Side-chain choices in a minibinder against a polymer-forming cytoskeletal protein

The binder covers an exposed strand edge on a polymer-forming cytoskeletal protein from Eubacteriales, along with the hydrophobic side chains beside it and the loops at either end.

Target sequence: MIFRKKDVGTIIGKGTVVEGDIQSEAGVRVDGEVKGNIVAAGDVVVGKGATVSGDIASLNLYISGAVEGDVQCSGFLRIFDEGVLKGDAKACSFAADQGAFFDGKITMSDLNATEKGKNDGETE

Starting binder, 88 residues: SNKRPLEVVFEANGEFMRKAIENLIEMFKEWLKNAKPERREGYRQAIEDLEELKKEVEDPEQPYRLHLEVGDGPPPQLKLEKIEEKNQ

The binder's first strand pairs with the target backbone from Phe102 to Met108, its first helix lies alongside, and its second helix reaches target Gln98. Throughout, residues numbered below 50 are the binder's and those above 80 are the target's. Every structure, and every gain or loss in binding, is a computational estimate rather than a measurement. Each mutant is built on and compared with the best design so far, the working design.

Carrying valine in place of Met27, the predicted complex appears far less stable than the starting one. Met27 reaches from the first helix to target Ala96, and the mutant yields no reliable bound model. Valine is shorter and less suited to helices, so it may fail to span that gap.

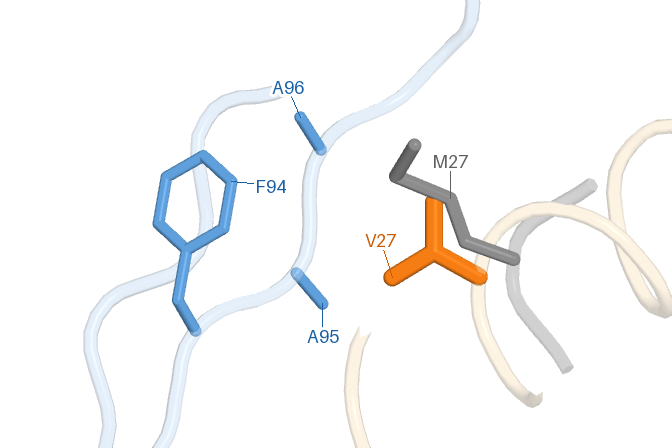
Valine in place of Met27 near target Phe94, Ala95 and Ala96, with the old side chain gray, the new one orange and target residues blue. Each close-up shows one of several predicted models, with close polar atoms joined by dashes; the description keeps to bonds found in a majority of the models.

Glutamate in place of Leu6 with lysine in place of Ala12 is predicted to make a far poorer binder. On the first strand, Leu6 rests against Ala96 and Phe102, and Ala12 against Met108. The mutant cannot be placed with confidence. Both replacements put charge at nonpolar contacts, so either could be responsible.

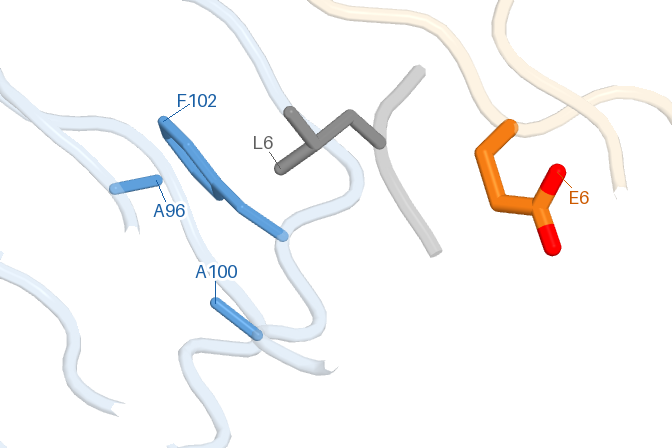
Glutamate in place of Leu6, overlaid on the earlier pose, with target Ala96, Ala100 and Phe102.

Introduced alone, valine in place of Ala12 is a large setback for predicted binding. No dependable arrangement emerges, although valine is nonpolar like its target neighbor Met108. That suggests there is room here for only a small side chain.

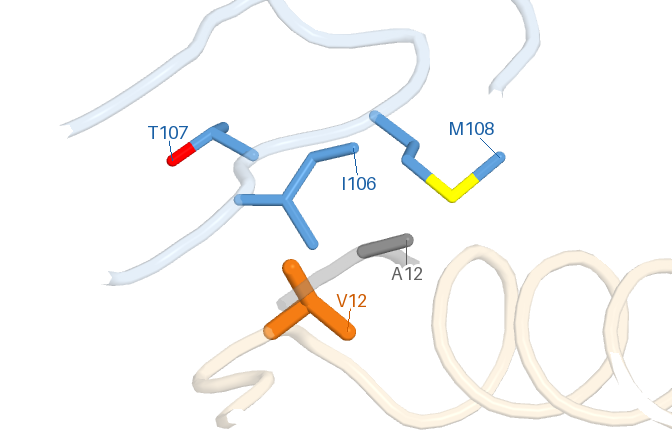
Valine in place of Ala12, with target Ile106, Thr107 and Met108.

With valine in place of Phe10 and histidine in place of Tyr43, the modelled complex appears much less stable. Phe10 extends from the strand to Phe94, Ile106 and Met108, while Tyr43 on the second helix hydrogen-bonds to Gln98. Shorter side chains could weaken both contacts, but the mutant's placement is too uncertain to tell.

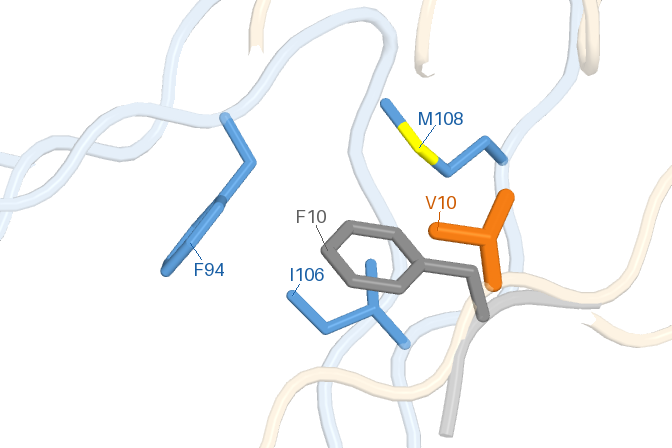
Valine in place of Phe10, overlaid on the earlier pose, with target Phe94, Ile106 and Met108.

Isoleucine in place of Val8 plus valine in place of Trp31 is predicted to leave a much poorer binder. Val8 on the strand touches Phe102. Trp31 on the first helix lies against Asp97 and Gln98 and hydrogen-bonds to the Ala96 backbone. A valine side chain cannot make that bond, though with two changes and no trustworthy structure the cause stays open.

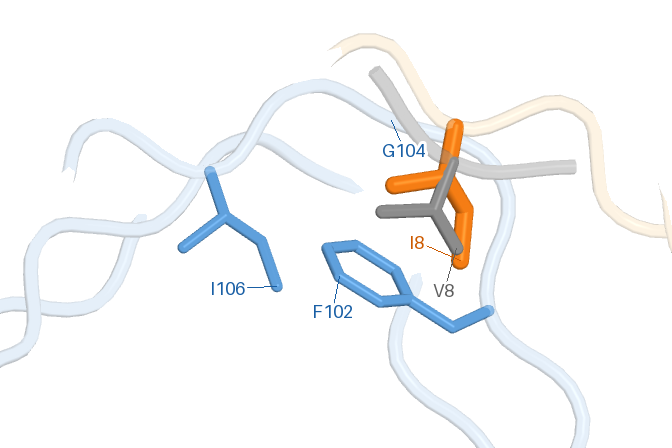
Isoleucine in place of Val8, overlaid on the earlier pose, with target Phe102, Gly104 and Ile106.

Introduced together, glutamine in place of Phe10 and glutamate in place of Ala12 are a severe setback for computed binding. Both original residues help cover Met108, and the mutant finds no convincing position on the target. Burying polar groups on this oily patch probably costs more in lost hydration than it returns.

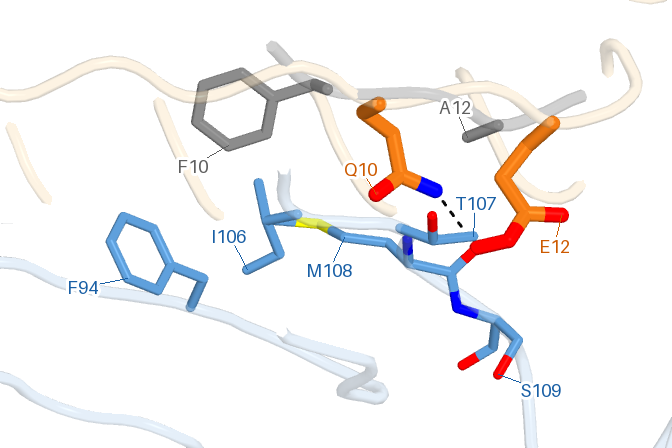
Glutamine in place of Phe10 and glutamate in place of Ala12, with target Phe94, Ile106 and Met108.

Carrying isoleucine in place of Leu6 and histidine in place of Phe16, the predicted complex appears far less stable. Leu6 meets Ala96 and Phe102, while Phe16 on the first helix lies over Met108, Ser109 and Asp110. Altered branching or a smaller, more polar ring might matter, but there are no reliable new contacts to judge by.

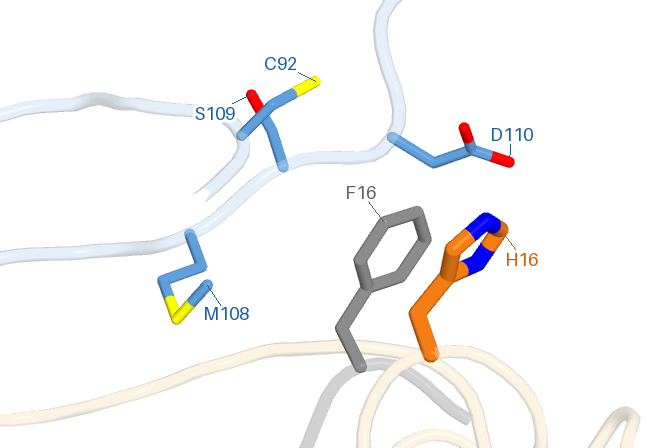
Histidine in place of Phe16, with target Met108, Ser109 and Asp110.

Arginine in place of Phe16 with glutamate in place of Asn23 is predicted to make a better binder. Arg16 gives up Met108 but stays against Ser109 and Asp110, forming a salt bridge with the latter. Further along the helix, Asn23 only grazes Ser93 and Phe94, whereas Glu23 rests on Ser93 and hydrogen-bonds to the Phe94 backbone. Leu6 also gains contact with Ala100, and Tyr43 settles against Gln98. Either new polar interaction could explain the gain, and both replacements enter the working design.

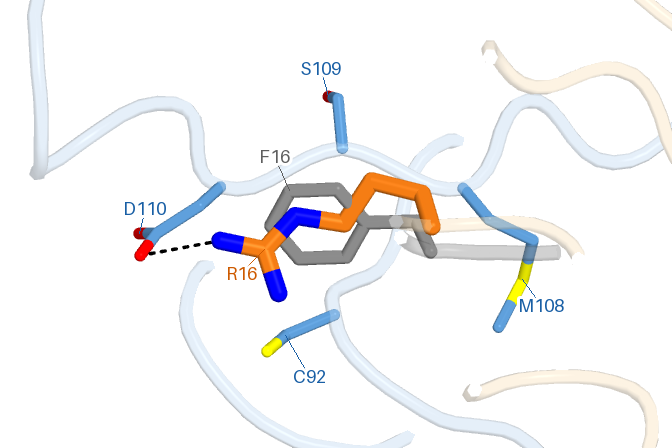
Arginine in place of Phe16, with target Met108, Ser109 and Asp110.

Introduced into this binder, arginine in place of Glu7 and asparagine in place of Arg16 are an improvement for predicted binding. Glu7 on the strand holds a negative charge near target Asp103. Arg7 turns that into a salt bridge and keeps the backbone bonds to Phe102 and Gly104. Asn16 gives up the Asp110 bridge and touches Met108 instead. Relieving the repulsion is a plausible cause, though it is not tested alone. Both replacements carry forward.

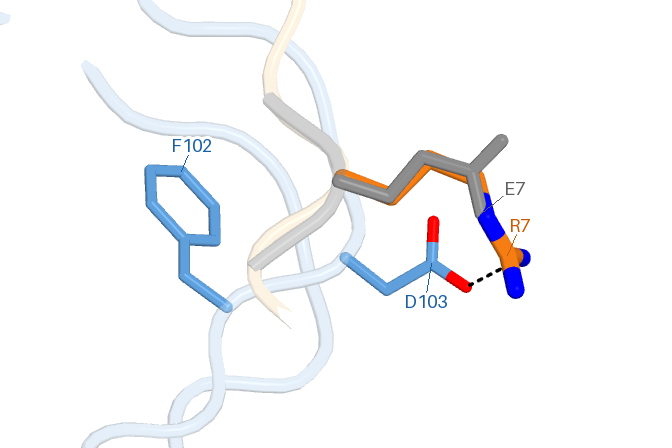
Arginine in place of Glu7, with target Phe102 and Asp103.

With asparagine in place of Glu23 and threonine in place of Trp31, the modelled complex appears far less stable than that of the working design. Asn23 loses the hydrogen bonds to Ser93 and the Phe94 backbone. Thr31 loses the bond to Ala96 and only brushes Gln98. The first helix seems to loosen its hold at two points at once.

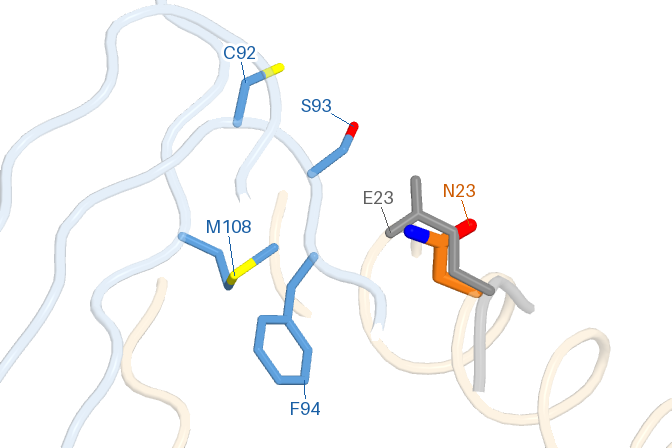
Asparagine in place of Glu23, with target Ser93 and Phe94.

Histidine in place of Asn16 with threonine in place of Trp31 is predicted to leave a far poorer binder. His16 keeps Met108, adds contact with Ser109 and hydrogen-bonds to Asp110, while Thr31 again hardly reaches Gln98. Losing the tryptophan, common to this mutant and the previous one, is the likelier cause.

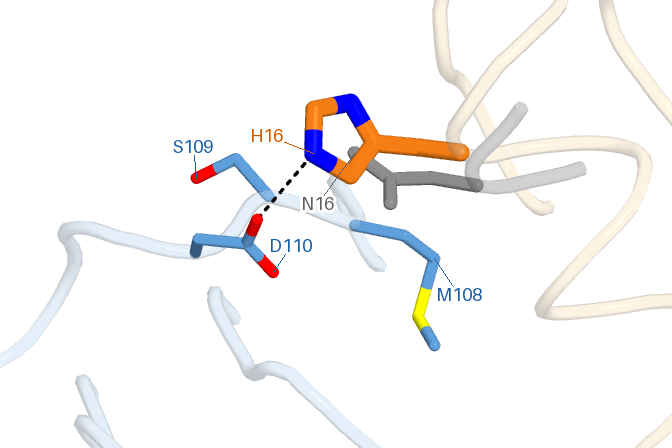
Histidine in place of Asn16, with target Met108, Ser109 and Asp110.

On its own, asparagine in place of Val8 is a large setback for computed binding. Asn8 still touches Phe102 and even adds a hydrogen bond to its backbone, so the contacts do not explain the drop. Valine's nonpolar surface and preference for strands may be worth more than that bond.

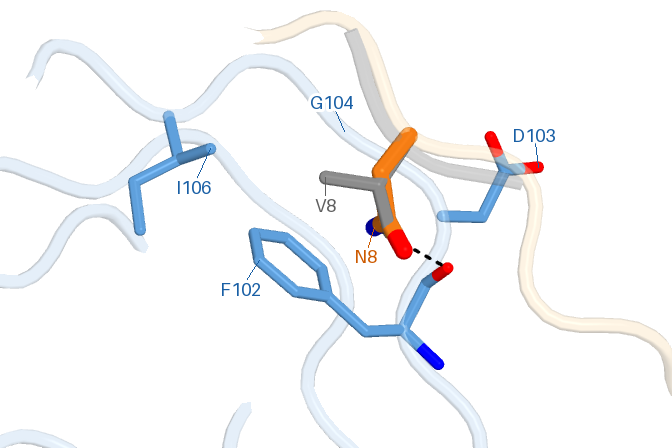
Asparagine in place of Val8, with target Phe102, Gly104 and Ile106.

Carrying valine in place of Phe10 as its only change, the predicted complex appears much less stable. Val10 keeps Ile106 and Met108 but no longer meets Phe94. The ring apparently matters because it reaches past the paired strand to a second target strand.

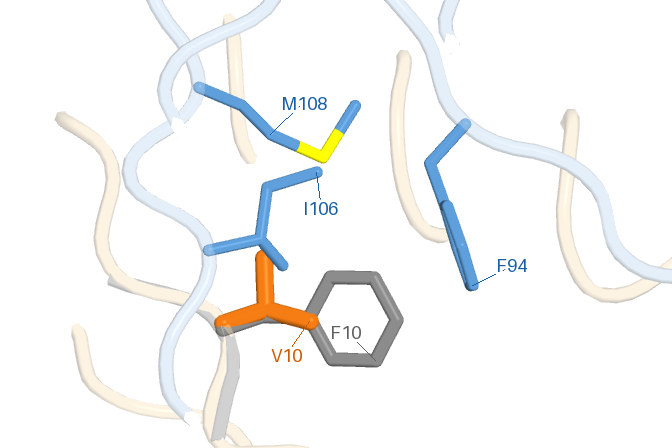
Valine in place of Phe10, with target Phe94, Ile106 and Met108.

Tryptophan in place of Phe10 with aspartate in place of Met27 is expected to make a far poorer binder. Trp10 holds Phe94 and Met108 but loses Ile106, and Asp27 only skims Phe94 through Ala96. Elsewhere Val8 picks up Ile106 and Ala20 loses Met108. The larger ring may disturb the packing, and a short acid seems ill suited to Ala96, but their effects cannot be separated.

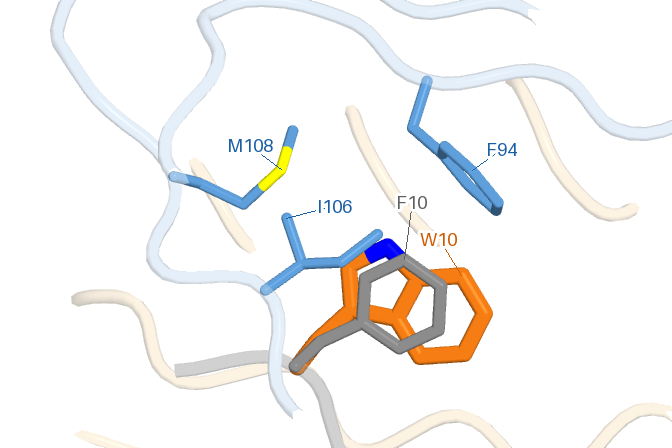
Tryptophan in place of Phe10, with target Phe94, Ile106 and Met108.

Introduced into the working design, leucine in place of Phe10 is a setback for predicted binding, though a milder one than valine. Leu10 likewise retains Ile106 and Met108 and misses Phe94. Its extra bulk probably fills more of the space the ring leaves.

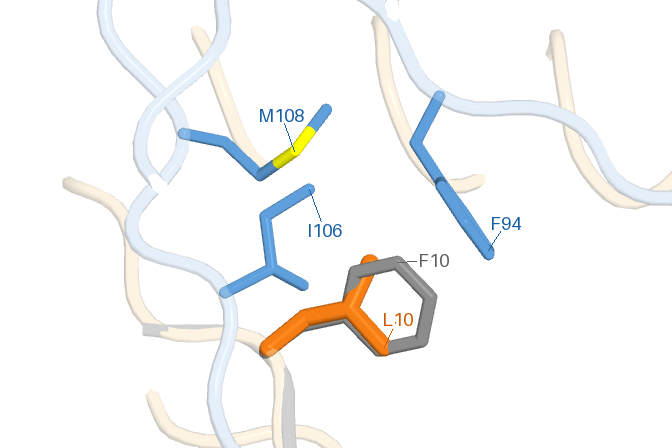
Leucine in place of Phe10, with target Phe94, Ile106 and Met108.

With glycine in place of Val8 and isoleucine in place of Phe10, the modelled complex appears far less stable. Gly8 loses Phe102 and scarcely meets Gly104, Ile10 keeps only Met108, and Arg7 no longer lies against Asp103. The strand sheds much of its hydrophobic contact, and glycine may also make it too flexible.

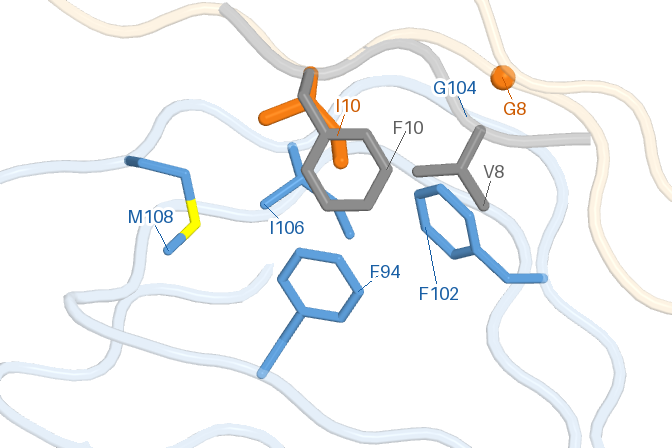
Glycine in place of Val8 and isoleucine in place of Phe10, with target Phe94, Phe102, Ile106 and Met108.

Methionine in place of Glu23 with leucine in place of Trp31 is predicted to leave a much poorer binder. Met23 touches Ser93 and Met108 but lacks glutamate's hydrogen bonds, and Leu31 keeps only Asp97. Nonpolar contact alone seems a poor substitute for the polar anchors of the first helix.

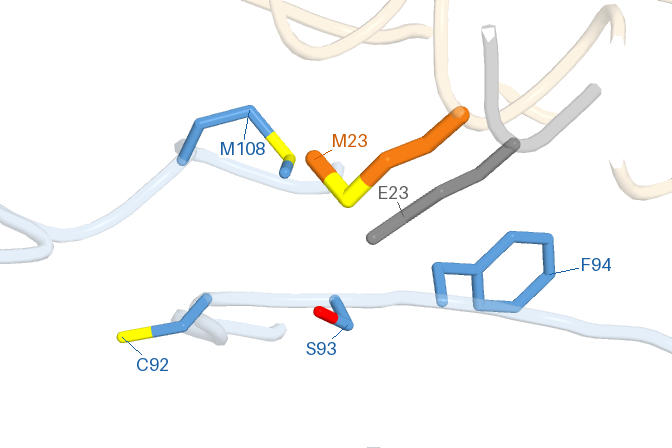
Methionine in place of Glu23, with target Ser93, Phe94 and Met108.

Introduced together, histidine in place of Val8 and glutamine in place of Val9 are a large setback for predicted binding. Val8 covers Phe102, while Val9 leans on Lys105 and makes backbone bonds to Gly104 and Ile106. No credible bound structure results, perhaps because two strand-favoring residues turn polar in the middle of the pairing.

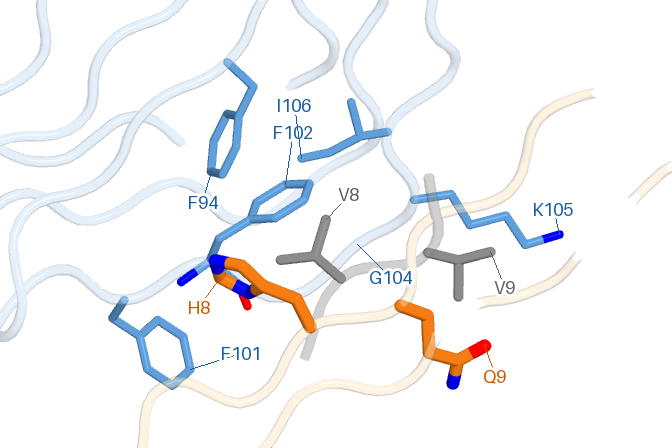
Histidine in place of Val8 and glutamine in place of Val9, with target Phe102, Lys105 and Ile106.

Carrying glycine in place of Pro5, the predicted complex appears more stable. In the loop before the strand, Pro5 touches Phe101 and makes a backbone bond to Phe102. Gly5 gives up Phe101 but bonds to the backbones of both Ala100 and Phe102. Its flexibility and the amide hydrogen that proline lacks probably let the pairing extend, and the replacement is kept.

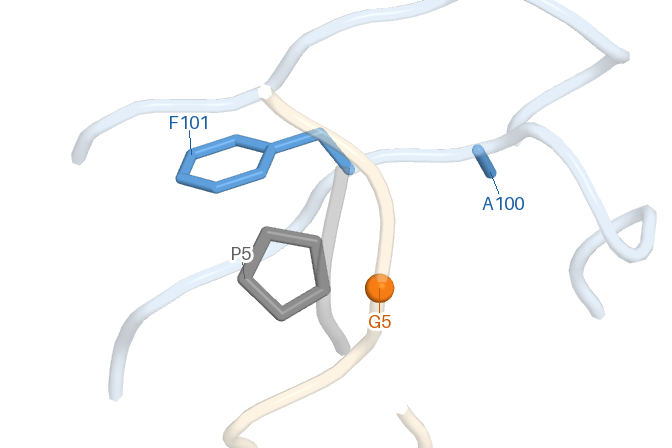
Glycine in place of Pro5, with target Ala100 and Phe101.

The best design overall carries Gly5, Arg7, Asn16 and Glu23, and is predicted to bind far better than the start.

Final sequence: SNKRGLRVVFEANGENMRKAIEELIEMFKEWLKNAKPERREGYRQAIEDLEELKKEVEDPEQPYRLHLEVGDGPPPQLKLEKIEEKNQ

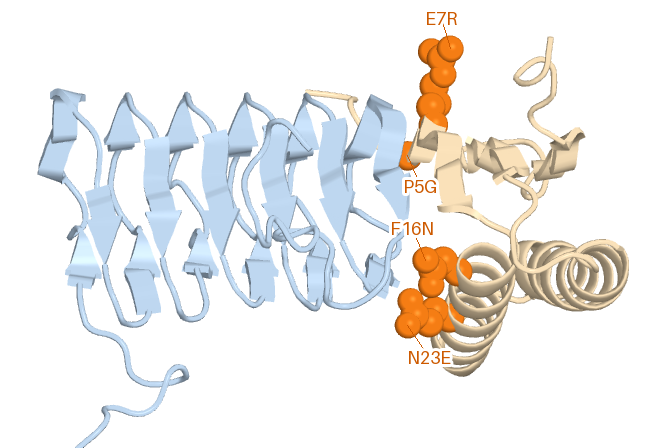
The final complex, with the target pale blue, the binder pale orange and side chains that differ from the start as orange spheres.

The predictions favor a binder strand paired along the target edge, with glycine at position 5, nonpolar residues at 6 and 8, phenylalanine at 10 spanning Phe94, Ile106 and Met108, and a small alanine at 12. They also favor complementary charges, with Arg7 near Asp103 and Glu11 near Lys105. On the helix, they prefer Met27 against Ala96, with Glu23 and Trp31 hydrogen-bonding to the target backbone, although those two are only changed alongside other residues. Position 16 seems more tolerant. The predictions disfavor polar groups on the hydrophobic patch, extra bulk at 12, and shorter side chains at 10, 27 and 31.